# Shaping a minibinder for TonB

How can a small protein satisfy an exposed backbone, a greasy patch and several positive charges at once? This site on the energy transducer TonB, from Flavobacterium, presents a strand edge with hydrogen bonds to offer, nonpolar side chains between that strand and a helix, and basic residues around the rim.

Target sequence: MKRILTQSFVLVILIFMSTKSMAQENTSKDEDRPLEMKVDSIEKKPDFPGGINKFYRFVGKNFKVPEKALKYGGKVKLQFIIEKDGTLSDIKAVEDIGYGTGEEAVRVIKLSPKWIPGSNNGLPVRVLYKLPITLTPAM

Starting binder, 66 residues: MNEEEIEKVLKKYPEVLKPMAEFFLDKYRKGEKPQFIFLQLSDEDEEESDKIFKKFRKEFIEAVKQ

All structures and outcomes here are model predictions, so experiments might show different effects.

At the start, the binder's strand pairs with the target's around Thr134, its second helix lies against the target helix bearing Tyr56, and its third helix reaches target Lys75 and Lys77. Each mutant is made from the running best and compared with it, and its swaps carry forward only if it ranks better.

## 1. L41P

What does L41P do in the loop after the binder's strand?

Result: The rank is about the same, so the starting design stays. Leucine and proline each only graze target Tyr56, which suggests that little direct contact is at stake.

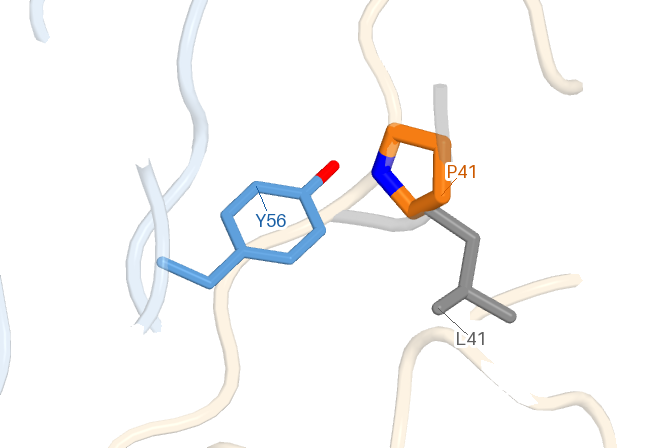
L41P beside target Tyr56, with the old side chain gray, the new one orange and the target blue. In every panel, a dashed line is a polar contact in that particular model; the text follows the consensus of the predictions, so the two can differ.

## 2. F38V

How does F38V, in the binder's strand, fare?

Result: Computed binding goes down. Valine preserves the backbone hydrogen bond to target Thr134 but loses the ring's contact with target Thr136. Although valine generally suits strands, it seems too short to cover this surface.

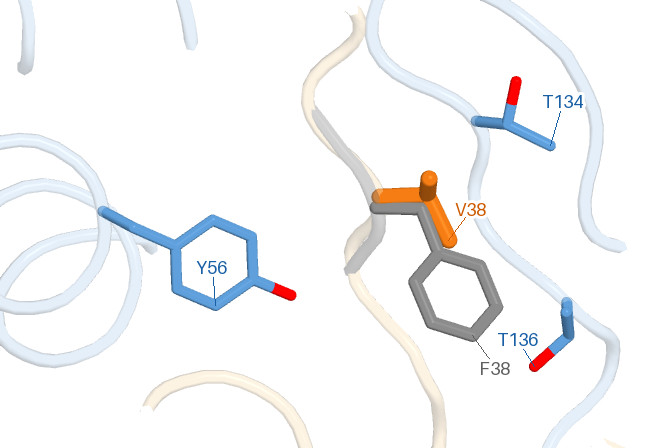
F38V with target Tyr56, Thr134 and Thr136.

## 3. E46F

What happens when E46F puts a ring on the third helix?

Result: The mutant ranks far worse. Glutamate forms salt bridges with target Lys75 and Lys77, whereas phenylalanine retains only the contact with target Pro132. Losing the charge pairing is the likely cost.

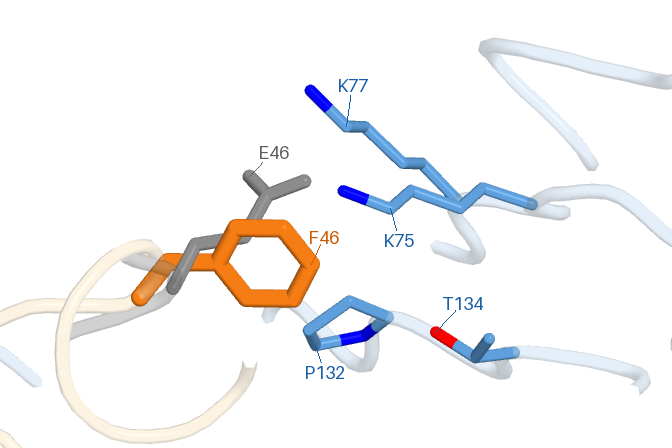
E46F near target Lys75, Lys77 and Pro132.

## 4. M20L/F23L/L39Y

What comes of M20L/F23L/L39Y, spanning the second helix and strand?

Result: It is inferior by the score. Binder Leu20 still meets target Tyr56, but Leu23 gives up target Arg57 and Lys61, keeping Gly60. Binder Tyr39 adds target Leu131 to leucine's contacts, though its hydroxyl may sit poorly in this nonpolar patch. No swap can be blamed alone.

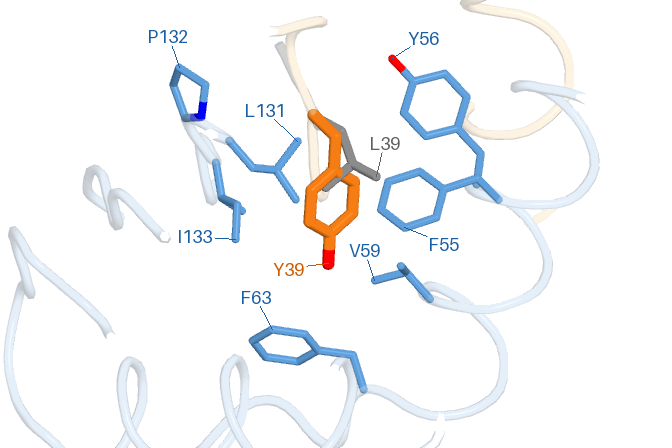
L39Y among target Phe55, Tyr56, Val59, Leu131 and Ile133.

## 5. I37V/L39Q/D50N

How do the strand and third helix respond to I37V/L39Q/D50N?

Result: Computed binding drops sharply. Binder Val37 no longer reaches target Val65, Gln39 loses target Phe55 and Ile133, and neutral Asn50 forfeits the salt bridge to target Lys75. Poorer nonpolar burial and lost charge pairing may both contribute.

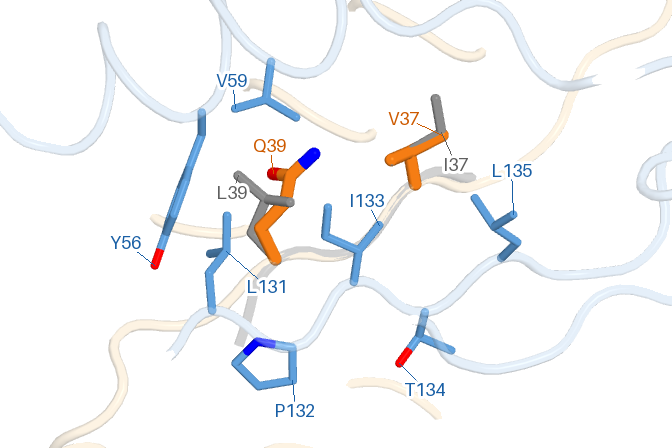
L39Q and I37V with target Tyr56, Val59, Ile133 and Leu135.

## 6. E15R/E44Y/E46Y

What if E15R/E44Y/E46Y replaces three binder glutamates?

Result: The design ranks worse. Binder positions 15 and 44 remain marginal, skimming target Asn53 and Lys38 respectively. Binder Tyr46 hydrogen-bonds to target Lys75, but a neutral hydroxyl is probably an incomplete substitute for glutamate's salt bridges.

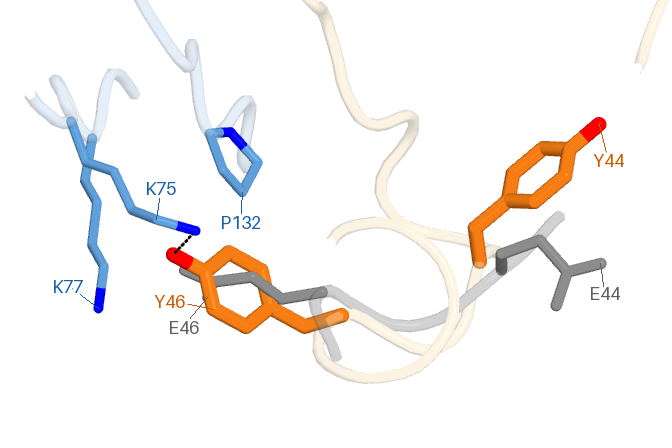
E46Y and E44Y with target Lys75, Lys77 and Pro132.

## 7. P34R/L39I

Where does P34R/L39I, in the strand and the loop before it, leave the design?

Result: It is far inferior by the score. Binder Arg34 loses proline's packing and backbone bond with target Met139, and Ile39 retains only target Val59. The whole binder shifts, and its Phe36 loses backbone pairing with target Thr136. Proline's rigidity, leucine's shape or both may keep the strand aligned.

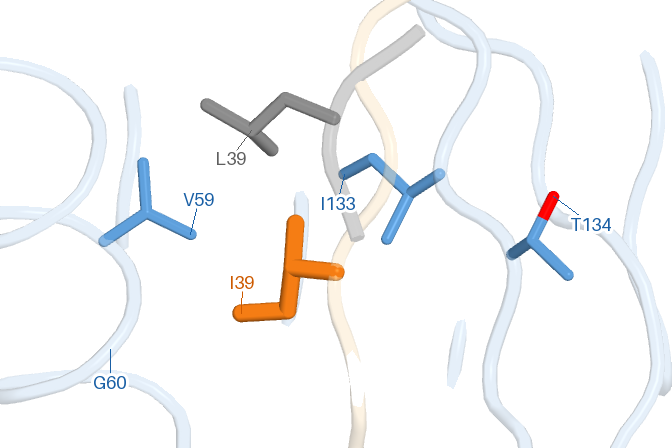
L39I near target Val59 and Ile133, with the old binder laid onto the new pose.

## 8. V16H/F23V

What is the effect of V16H/F23V on the second helix?

Result: Computed binding goes up, making this the running best. Binder His16 rests against target Tyr56, as valine did, while Val23 keeps target Gly60 and lets go of Arg57 and Lys61. A compact side chain may suit the close approach to glycine, but the contacts do not clearly explain the gain or single out either swap.

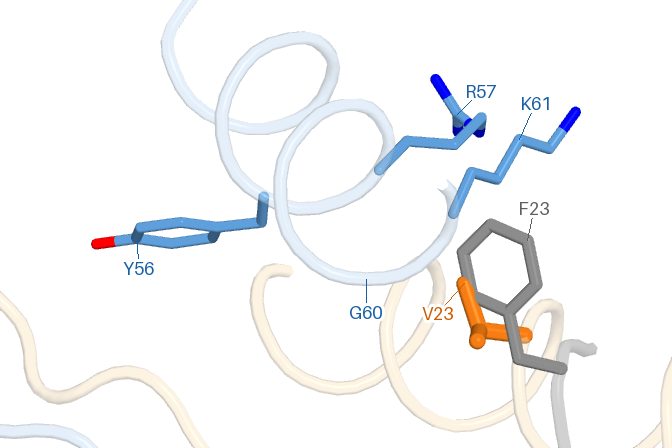
F23V facing target Arg57, Gly60 and Lys61.

## 9. L39F/E44R/I61E

How does L39F/E44R/I61E, running from strand to third helix, compare?

Result: It ranks worse. Binder Phe39 has the same neighbors as leucine, while Arg44 loses a backbone hydrogen bond to target Lys38. Binder Glu61 still touches target Met139, but a charge is plausibly a poorer partner than isoleucine for that greasy side chain.

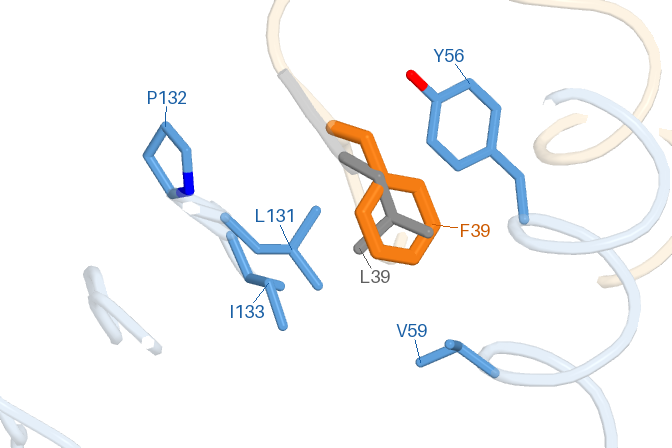
L39F among target Tyr56, Val59, Leu131 and Ile133.

## 10. L39D/D43S/R57M

What follows from L39D/D43S/R57M along that same stretch?

Result: Computed binding goes down steeply. Binder Asp39 loses target Val59, Leu131 and Ile133, as might be expected of a charge facing hydrocarbons. Binder Met57 lacks arginine's hydrogen bonds to target Thr136 and the Pro137 backbone, which may add to the cost. Binder position 43 has little contact to lose.

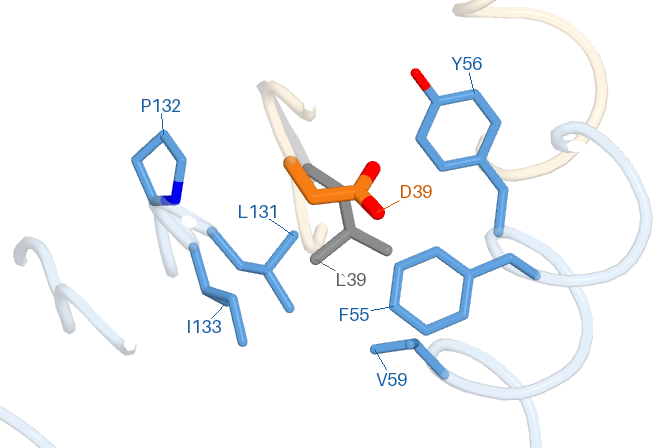
L39D with target Tyr56, Val59, Leu131 and Ile133.

## 11. V23M/F36M

What do the methionines of V23M/F36M bring to the second helix and following loop?

Result: This mutant ranks far worse. Binder Met23 reaches target Arg57, but nearby Met20 parts from target Tyr56. Binder Met36 keeps its backbone bonds to target Thr136 without the ring's packing. Either a disturbed helix fit or the missing ring could be responsible.

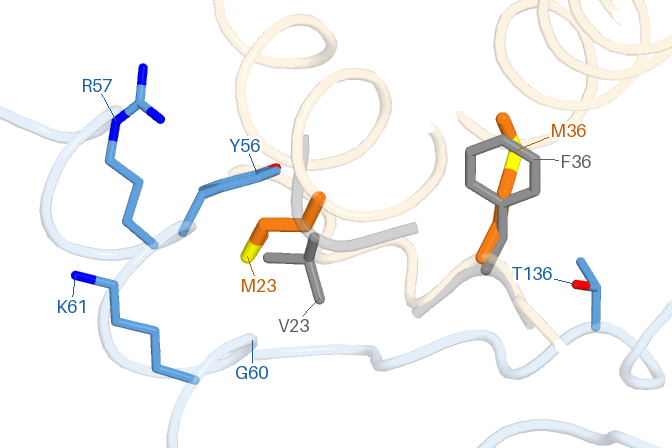
F36M and V23M with target Tyr56, Arg57, Gly60 and Thr136.

## 12. K27R/Q35N/F38Y

Do the conservative swaps K27R/Q35N/F38Y make a difference?

Result: The mutant is superior by the score and becomes the running best. On the second helix, Arg27 hydrogen-bonds to the backbone of target Gly60, whereas lysine only brushed target Phe63. In the loop, the shorter Asn35 keeps just target Leu70 in this model. Binder Tyr38 maintains strand pairing while its ring moves from target Thr136 to Thr134. The arginine bond is a plausible benefit, though it is not tested alone.

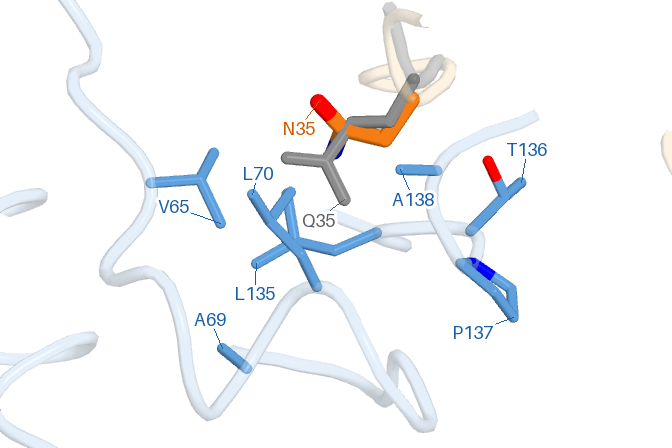
Q35N near target Val65, Leu70, Thr136 and Ala138.

## 13. L41P

What does the loop swap L41P do in the present background?

Result: It ranks better and is carried forward. Proline touches target Tyr56 less than leucine does, so contacts do not explain the gain. It may stiffen the loop usefully, but since the same swap was neutral in mutant 1, any such benefit apparently depends on the surrounding sequence.

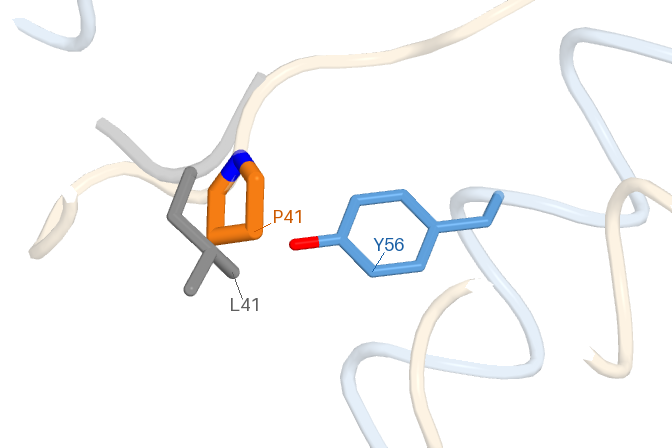
L41P next to target Tyr56.

## 14. K33E/Y38R/F53Y

How does K33E/Y38R/F53Y, across loop, strand and third helix, turn out?

Result: Computed binding falls a long way. Binder Glu33 loses lysine's contact with target Met139, and Tyr53 trades packing against target Thr136 for a hydrogen bond. Binder Arg38 retains its contacts with target Thr134. Together, the swaps may make this face too polar.

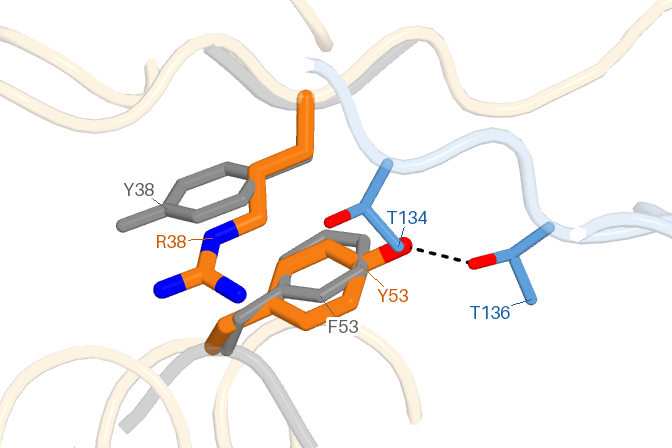
Y38R and F53Y with target Thr134 and Thr136.

## 15. H16D/F53W

What happens with H16D/F53W, on the second and third helices?

Result: The pair is far inferior by the score. Binder Asp16 stays against target Tyr56, while Met20 loses it. Binder Trp53 hydrogen-bonds to target Thr136 in place of packing there, as tyrosine did. A charge beside the target's ring, extra bulk beside its threonine, or both may be unfavorable.

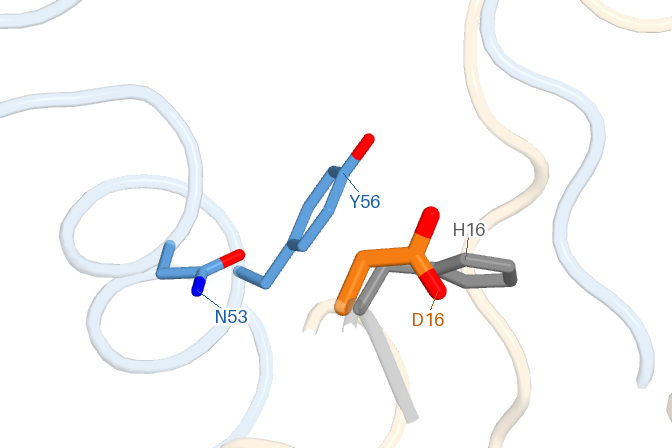
H16D beside target Asn53 and Tyr56.

## 16. F24L/L39I

How does F24L/L39I, which keeps both positions nonpolar, perform?

Result: It ranks worse. On the second helix, Leu24 loses the ring's contact with target Met139, and in the strand, Ile39 loses target Ile133. Reach and branching appear to matter as well as greasiness.

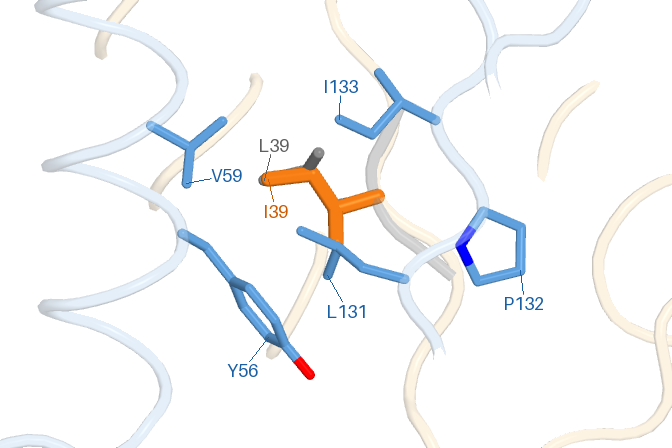
L39I among target Tyr56, Val59, Leu131 and Ile133.

## 17. N35Q/L39F/R57E

What does N35Q/L39F/R57E, which includes a charge reversal, produce?

Result: Computed binding goes down. Binder Gln35 gains a hydrogen bond to the backbone of target Ala69 but loses Val65, as does binder Ile37. Binder Phe39 adds target Gly60, and Glu57 still leans on target Thr136. These mixed changes offer no clear cause.

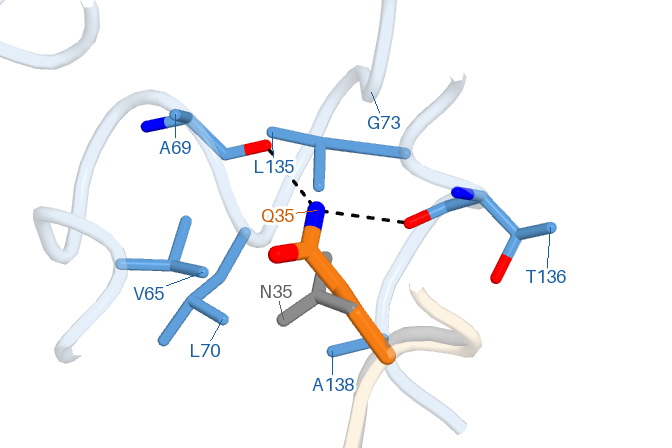
N35Q near target Val65, Ala69, Leu70 and Thr136.

## 18. R27L/P34L/E46K

Where does R27L/P34L/E46K, touching two helices and a loop, place?

Result: It ranks far below the running best. Binder Leu27 cannot make arginine's hydrogen bonds to the backbone of target Gly60 and Phe63, and Leu34 loses backbone pairing with target Met139. Binder Lys46 replaces salt bridges with a like charge near target Lys75, probably adding repulsion.

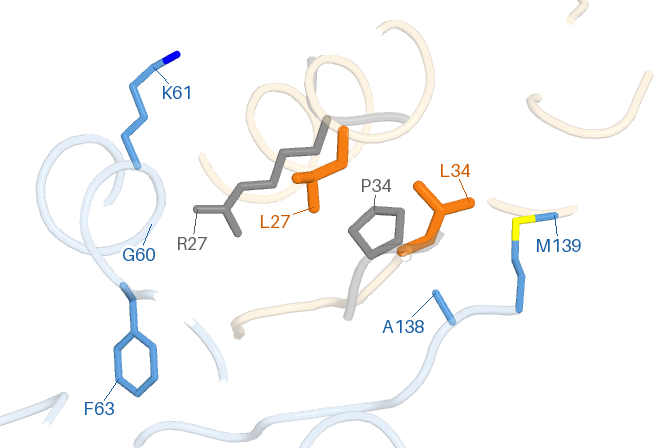
P34L and R27L with target Gly60, Phe63 and Met139.

## 19. F36W

What does a larger ring, F36W, do just before the strand?

Result: The mutant is inferior by the score. Tryptophan keeps backbone pairing with target Thr136 but loses the packing and a further hydrogen bond there. Methionine also lost that packing, which suggests a particular fit for phenylalanine.

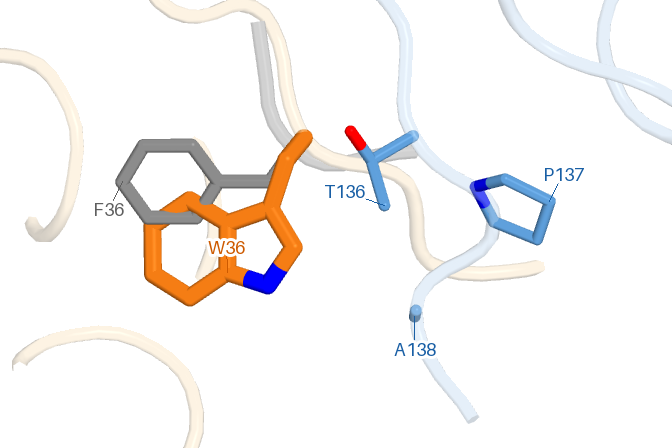
F36W beside target Thr136, Pro137 and Ala138.

## The final design

The overall best is mutant 13, which carries V16H/F23V/K27R/Q35N/F38Y/L41P. It ranks far better than the start, and its interface is predicted with confidence.

Final sequence: MNEEEIEKVLKKYPEHLKPMAEVFLDRYRKGEKPNFIYLQPSDEDEEESDKIFKKFRKEFIEAVKQ

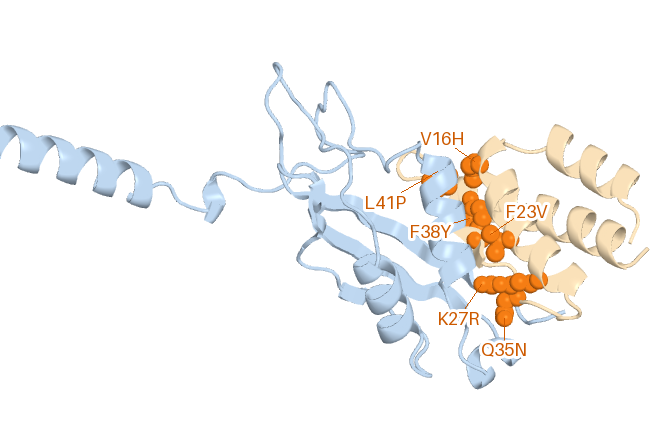
The final complex, with the target pale blue, the binder pale orange and side chains that differ from the start as orange spheres.

## What does this target want from a binder?

The predictions favor backbone pairing from binder positions 34, 36, 38 and 40 to target Met139, Thr136, Thr134 and Pro132. Along this segment, they prefer proline at 34, phenylalanine at 36 and an aromatic ring at 38. Binder Ile37 and Leu39 fill the nonpolar patch. Every mutant replacing Leu39 ranks lower, though each also carries other swaps.

On the third helix, the favored pattern is acidic Glu46 and Asp50 facing the target's lysines, Phe53 against target Thr136, and nonpolar Ile61 beside target Met139. On the second, it is His16 against target Tyr56, compact Val23 over target Gly60, and Arg27 bonding to the target backbone, all introduced alongside other swaps. Binder Pro41 helps only in the later background.

The predictions argue against removing or reversing the charge at binder position 46, shrinking 38 to valine or enlarging 36 to tryptophan. Less directly, they also disfavor polar side chains at 39 and exchanging the packing at 53 for a hydrogen bond.